User: What is the target?

Reply: It is an immunity protein 40 domain-containing protein from Stenotrophomonas, possibly just one domain of it.

User: Here are the sequences.

Target: MNVVQYVWSEQIDSMLREGEFLEMLGVRNWALDRVGALDAVERLSCERIAVAGGDVYKRENGRLETTYDNWYCNRNDGEQMSEYIERSVDIARNYISKYPGSDSIVFFSLVPVAQ

Starting minibinder, 72 residues: MTLEELKEAAKEAGGDPEKIKVLYKPFEKSDLSDEEKKEFIESIVNEGFYSEKFQKLIPLSAYYTYKFLNNQ

The two are predicted to dock like this:
């Protein structure tokens, strides 16, 4: 019997997979519109999952293309996990909220901290 | 850089040429020189970190997909 293959985990994938899967770009992740990405950030926060960063894509001629704009948020030396979760979520929320562009054109992928 | 050259670079660095394939399309779409691609492959295989040097070169998700596959 075949085991279902996840990108991150059953839990995390369930929060992200309503987005558009990025297979065509060679990326095993989902791109969410701004509203969906902000919702996913809050759901990750509720589950105590830090956000290591994310990528920005833009829809061009009906297809998503990478902008190569991204952010990342590494855990600081000596930072408690609870502090890292809160800081990384805040950074992600602010980045996604403030990124310029129409909500119909800009999309975001999220990189959760596995385990 | 061709797919076969990417695989050879990964193999020379001590990595898995079949797992490195997930980086091919991101590298193909980037403005990286062949030397920069080789340097990045060696960094990923041996150090496994994402830095400001590479931030604008490939998507963060592509790096983490590779990293996740190598840690499974």
């Amino acid at each position: 019997m075949n085991v279902v293959q996840y990108v991150w985990s059953e839990q995390i994938d369930s929060m992200l997979r309503e987005g558009e899967f990025l297979e065509m770009l060679g990326v095993r992740n989902w791109a969410l519109d701004r509203v969906g990405a902000l919702d996913a950030v809050e759901r990750l926060s509720c589950e105590r999952i830090a956000v290591a960063g994310g990528d920005v894509y833009k829809r061009e001629n009906g297809r998503l293309e990478t902008t190569y704009d991204n952010w990342y948020c590494n855990r600081n030396d000596g930072e408690q996990m609870s502090e890292y979760i809160e800081r990384s979520v805040d950074i992600a929320r602010n980045y996604i909220s403030k990124y310029p562009g129409s909500d119909s054109i800009v999309f975001f992928s999220l990189v959760p901290v596995a385990q | 850089m061709t797919l076969e050259e990417l695989k050879e670079a990964a193999k020379e660095a001590g990595g898995d040429p079949e797992k490195i394939k997930v980086l091919y399309k991101p590298f193909e779409k980037s403005d990286l020189s062949d030397e920069e691609k080789k340097e990045f492959i060696e960094s990923i295989v041996n150090e496994g970190f994402y830095s400001e040097k590479f931030q604008k070169l490939i998507p963060l998700s592509a790096y983490y997909t590779y990293k996740f596959l190598n840690n499974q």

Where does the binder sit?

Reply: Its helix 4 lies across target strand residues G53, G54, D55 and V111, reaching W8 and R28. The preceding binder loop follows target residues 68 to 72, while helix 2 meets the target's M24 to G26. All structures and outcomes here are computational predictions, with no experimental measurement behind them.

User: How does the candidate with P26W and P59R fare? Binder P26, in helix 2, grazes target L25, G26 and Y68, and loop residue P59 rests on target Y68.

Reply: It is inferior by the score to its parent, the best design so far, and has no reliable pose. Replacing rigid prolines with bulky residues may disturb the backbone, but their effects can't be separated.

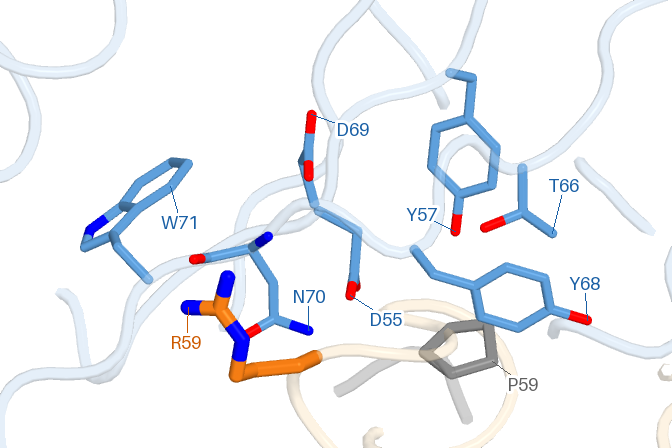
P59R overlaid on the parent's pose near target Y57 and Y68, with the old side chain gray, the new orange and target residues blue. In every panel, a dashed line is a polar contact in that particular model; the description keeps to bonds found in a majority of the models.

User: What about L60K? This helix 4 leucine packs against target G53, G54, Y72 and V111, and its backbone hydrogen-bonds to D55.

Reply: By the score it is inferior, with no dependable placement. Glycines leave room for a nonpolar side chain to settle against the strand, where burying a charge is probably costly.

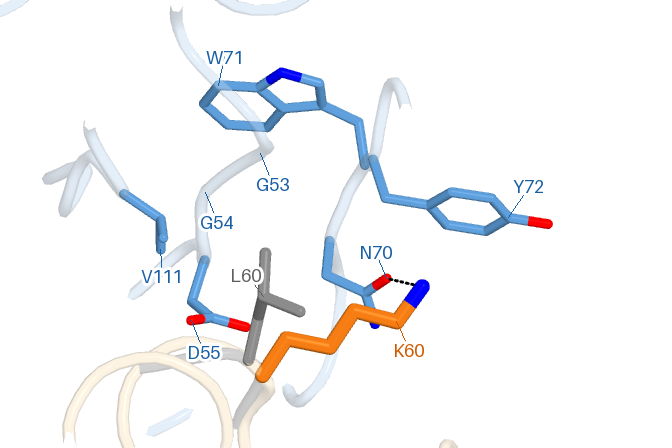
L60K with target G53, G54, Y72 and V111.

User: And Y50N, E52M and P59Y, all in the binder's loop? Y50 hydrogen-bonds to target N70 and lies against Y72, E52 brushes Y72, and P59 meets target Y68.

Reply: The trio is inferior by the score, and its pose is uncertain. Losing the ring at 50 or the proline's rigidity could matter.

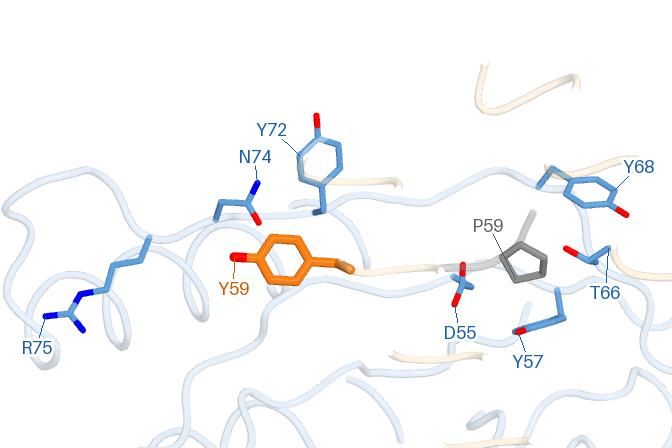
P59Y overlaid on the parent's pose near target Y57, T66 and Y68.

User: What of V22T, Q55I and Y64I? Binder V22 in helix 2 skims target G26, loop residue Q55 hydrogen-bonds to N70 and packs on Y72, and Y64 in helix 4 covers V111.

Reply: This candidate is inferior by the score and can't be placed with confidence. Isoleucine lacks glutamine's hydrogen-bonding amide and tyrosine's broad face, so either loss might contribute.

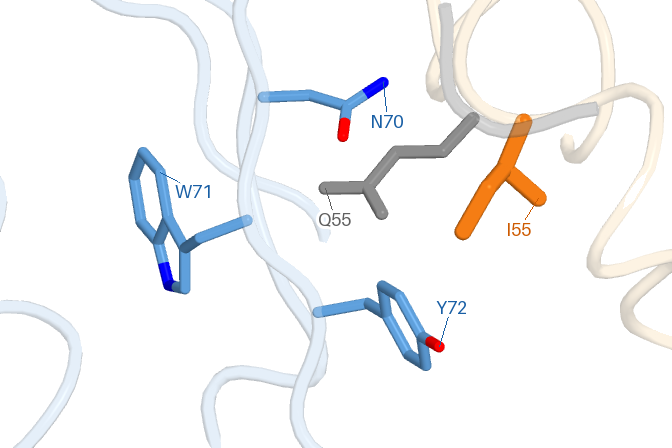
Q55I beside target N70, W71 and Y72.

User: How about Y50F, T65N and F68Y? Binder Y50 contacts target N70 and Y72, while in helix 4, T65 leans on target R28 and F68 on W8.

Reply: It is superior by the score and becomes the parent. Binder N65 adds a hydrogen bond to R28's backbone. Binder Y68 keeps W8, gains A114 and hydrogen-bonds to P112's backbone. F50 has no persistent contact in this model, while binder K56 gains a bond to target Y68's backbone. The new backbone bonds plausibly help, though the mutations share the credit.

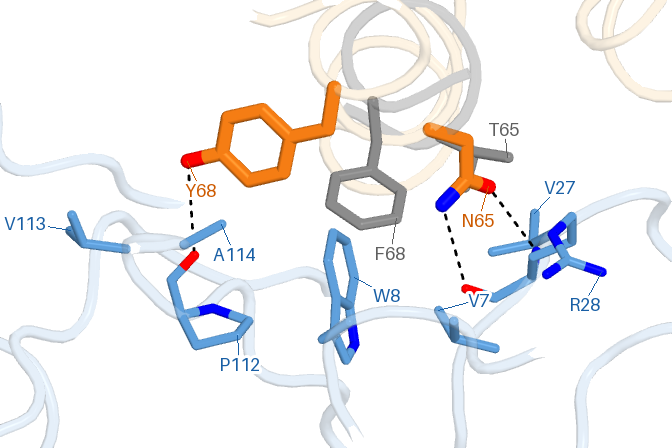
F68Y and T65N with target W8, R28, P112 and A114.

User: What happens with L57D and L60E? Binder loop residue L57 just reaches target Y68, and L60 sits on G53, G54 and V111.

Reply: The pair is inferior by the score, without a trustworthy pose. Both leucines become acids, and position 60 lies beside target D55, so repulsion is possible.

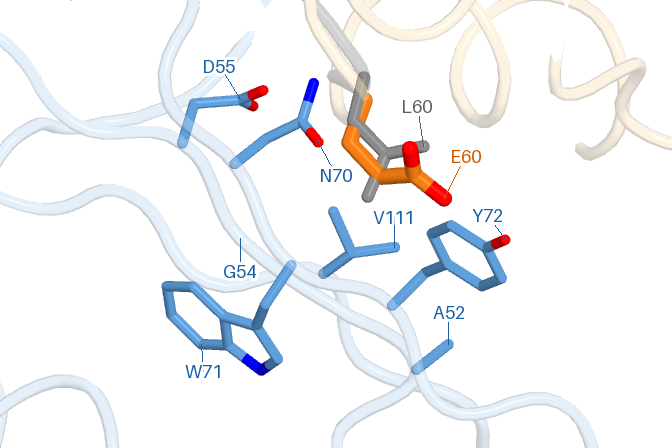
L60E near target G54, D55 and V111.

User: And P59F with L60M? In this parent, binder P59 touches target V27, and L60 covers the same strand patch.

Reply: The score puts it far inferior, and no convincing pose emerges. Both replacements are nonpolar, so shape or backbone rigidity may matter too.

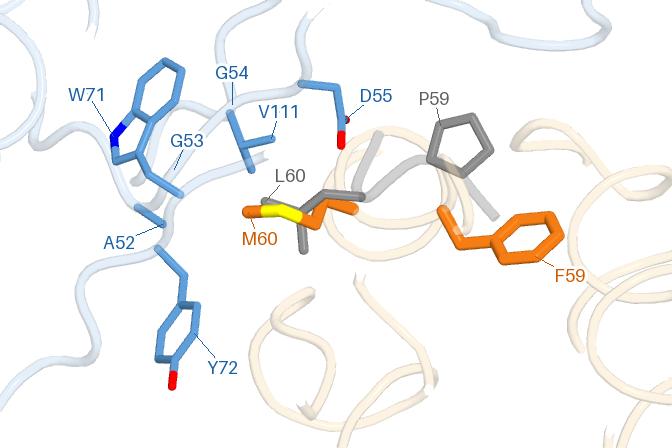
L60M and P59F with target G53, G54, Y72 and V111.

User: What do K25D and I58A do? Binder K25 in helix 2 lies against target G26, and loop residue I58 makes slight contact with target Y68.

Reply: They make a far inferior candidate by the score, with its placement unresolved. Aspartate lacks lysine's reach and reverses its charge, while alanine might weaken the loop's support.

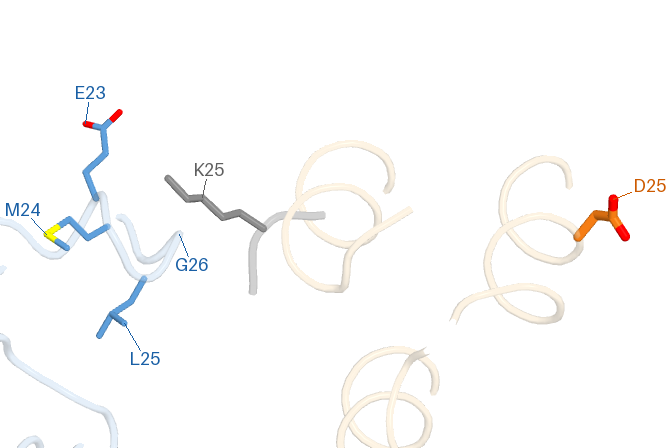
K25D overlaid on the parent's pose by target M24, L25 and G26.

User: What about Y63F? This binder residue in helix 4 has no lasting target contact.

Reply: By the score it is superior, so it is carried forward. F63 has no lasting contact either, leaving the gain unexplained by the interface. Dropping the hydroxyl may suit the binder's own packing.

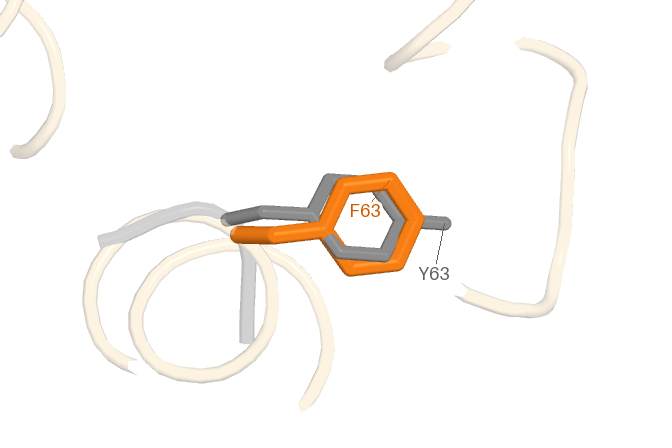
Y63F, with no target residue near enough to be drawn.

User: And N65S? Binder N65 packs against target R28 and hydrogen-bonds to its backbone.

Reply: That mutation is inferior by the score. Serine only grazes R28, probably because it is too short to reproduce asparagine's bond.

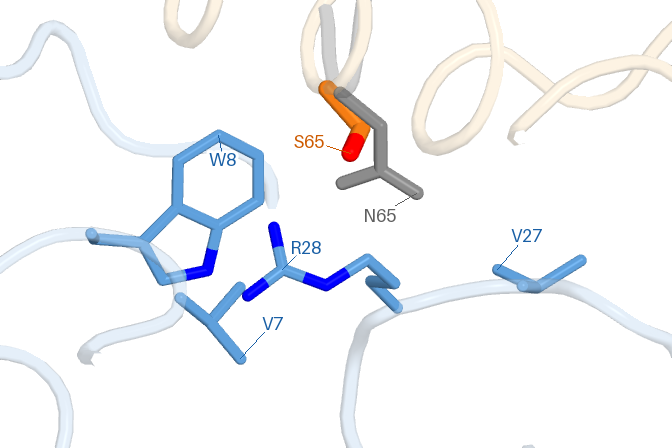
N65S near target V27 and R28.

User: How do F50Q and Y68W fare? Binder F50 now packs on target Y72 and bonds to N74 through its backbone. Binder Y68 touches W8 and A114 and bonds to the backbones of P112 and A114.

Reply: Together they are inferior by the score. Binder W68 spreads over target W8, I12 and P112 to A114, exchanging the earlier hydrogen bonds for one to W8's backbone. But Q50 has no stable contact, and binder E52 and Q55 each lose a bond, to Y72 and N70 respectively. Loosening that loop may outweigh the extra packing.

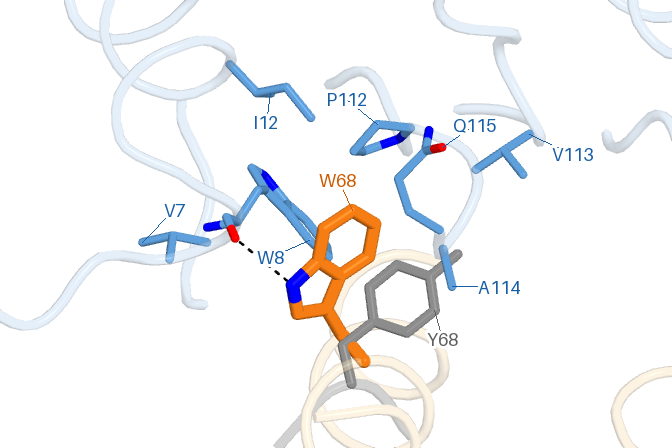
Y68W among target W8, I12, P112 and A114.

User: What about K25H alone? The binder's lysine rests on target L25 and G26.

Reply: It is far inferior by the score. Histidine touches the same residues, so local contacts don't explain the drop. Farther off, binder F50 and E52 lose their hold on target Y72 and N74, suggesting that this position influences how the whole binder sits.

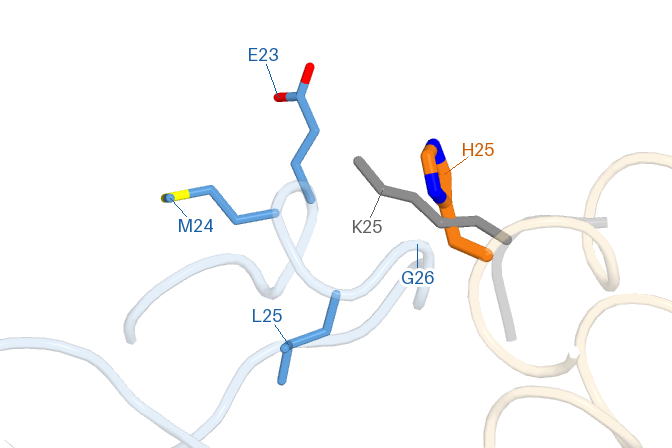
K25H beside target L25 and G26.

User: And F50Y with L60Q? Binder F50 contacts target Y72 and N74, while L60 covers G53, G54 and V111.

Reply: This combination is far inferior by the score, and the binder shifts. Y50 makes no sustained contact. Q60 keeps the glycines and the D55 bond but leaves V111 for N70 and Y72, and helix 2 loses contacts with target L25 and G26. A polar amide may suit the patch poorly, though it isn't tested alone.

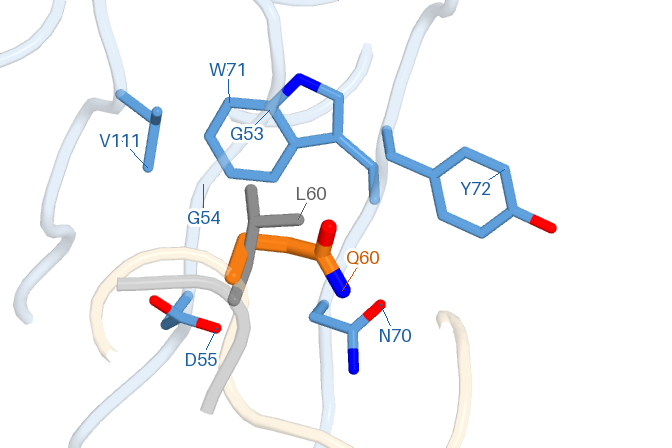
L60Q with target G53, G54, N70 and Y72.

User: What does L60D do by itself, replacing the binder leucine over target G53, G54 and V111?

Reply: By the score the result is far inferior, with no credible pose. Aspartate probably gives up nonpolar packing while bringing negative charge close to target D55.

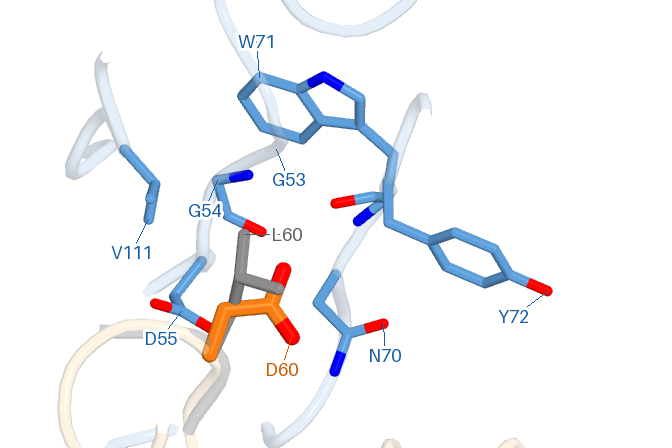
L60D near target G54, D55 and V111.

User: How about E52I and N65E? Binder E52 bonds to target Y72 through its backbone, and N65 bonds to R28's backbone.

Reply: The candidate is far inferior by the score. I52 keeps its backbone bond. Binder E65 forms a salt bridge with R28 but loses the bond to its backbone, and binder Y68 stops packing on A114. An exposed charge pair may not replace that hydrogen bond, although I52 could also be responsible.

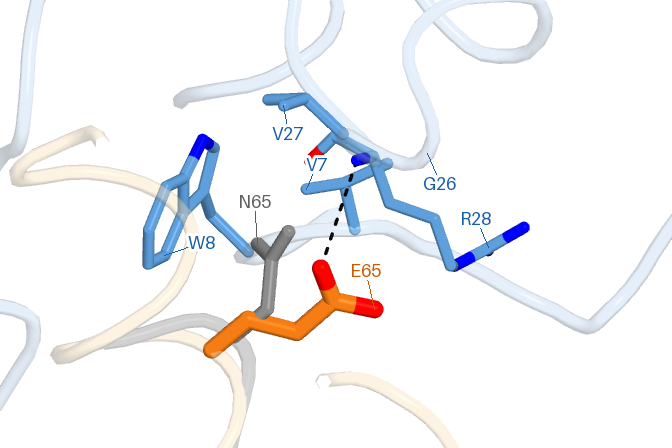
N65E with target V27 and R28.

User: And S33T with F49K, both in binder loops? S33 has no consistent target contact, and F49 brushes target N74.

Reply: This one is far superior by the score and becomes the parent. K49 packs against target N74, hydrogen-bonds to R75's backbone and forms a salt bridge with D77. Binder V22, K29 and L60 also gain contacts with target R28, Y68 and Y72, respectively. T33 stays off the interface, so lysine's fit to this polar loop is the likelier cause, though neither mutation is isolated.

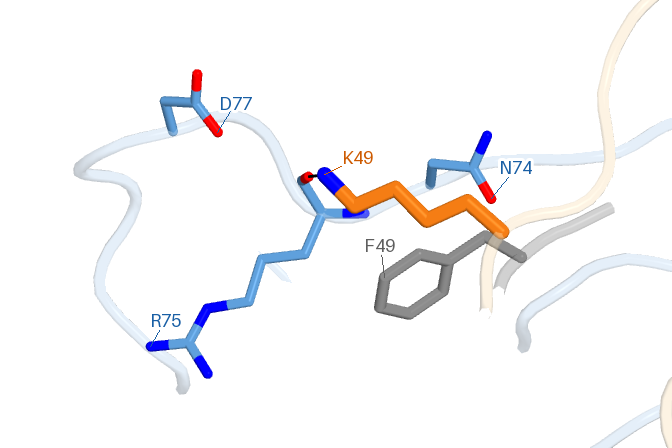
F49K with target N74, R75 and D77.

User: Which design is best overall?

Reply: That latest candidate, carrying S33T, F49K, Y50F, Y63F, T65N and F68Y. It is far superior to the start by the score, and its predicted interface is confident.

Final sequence: MTLEELKEAAKEAGGDPEKIKVLYKPFEKSDLTDEEKKEFIESIVNEGKFSEKFQKLIPLSAFYNYKYLNNQ

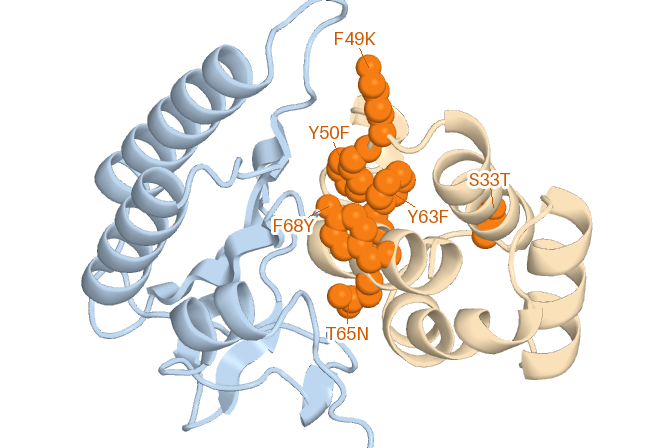
The final complex, target pale blue and binder pale orange, with side chains that differ from the start as orange spheres.

User: What does this target want from a binder?

Reply: The predictions favor leucine at binder position 60 over the target's glycine and V111 patch, beside S61, which hydrogen-bonds to target N29, D55 and S109. Along that helix, they favor an aromatic at 64 against V111, asparagine at 65 for R28's backbone, tyrosine at 68 for W8 and the backbone of P112 and A114, and phenylalanine at 63, off the interface.

In the binder's loop, the favored design pairs K49 with target D77, F50 with Y72, Q55 with N70 and K56 with D69. In helix 2, it keeps K25 against target L25 and G26. Several of these preferences rest on combined mutations or, for S61 and K56, on modelled contacts alone.

The predictions argue against charge at binder position 60, histidine at 25 and serine at 65. More tentatively, they discourage glutamine or methionine at 60, acids at 25 or 65, and bulky replacements for P59.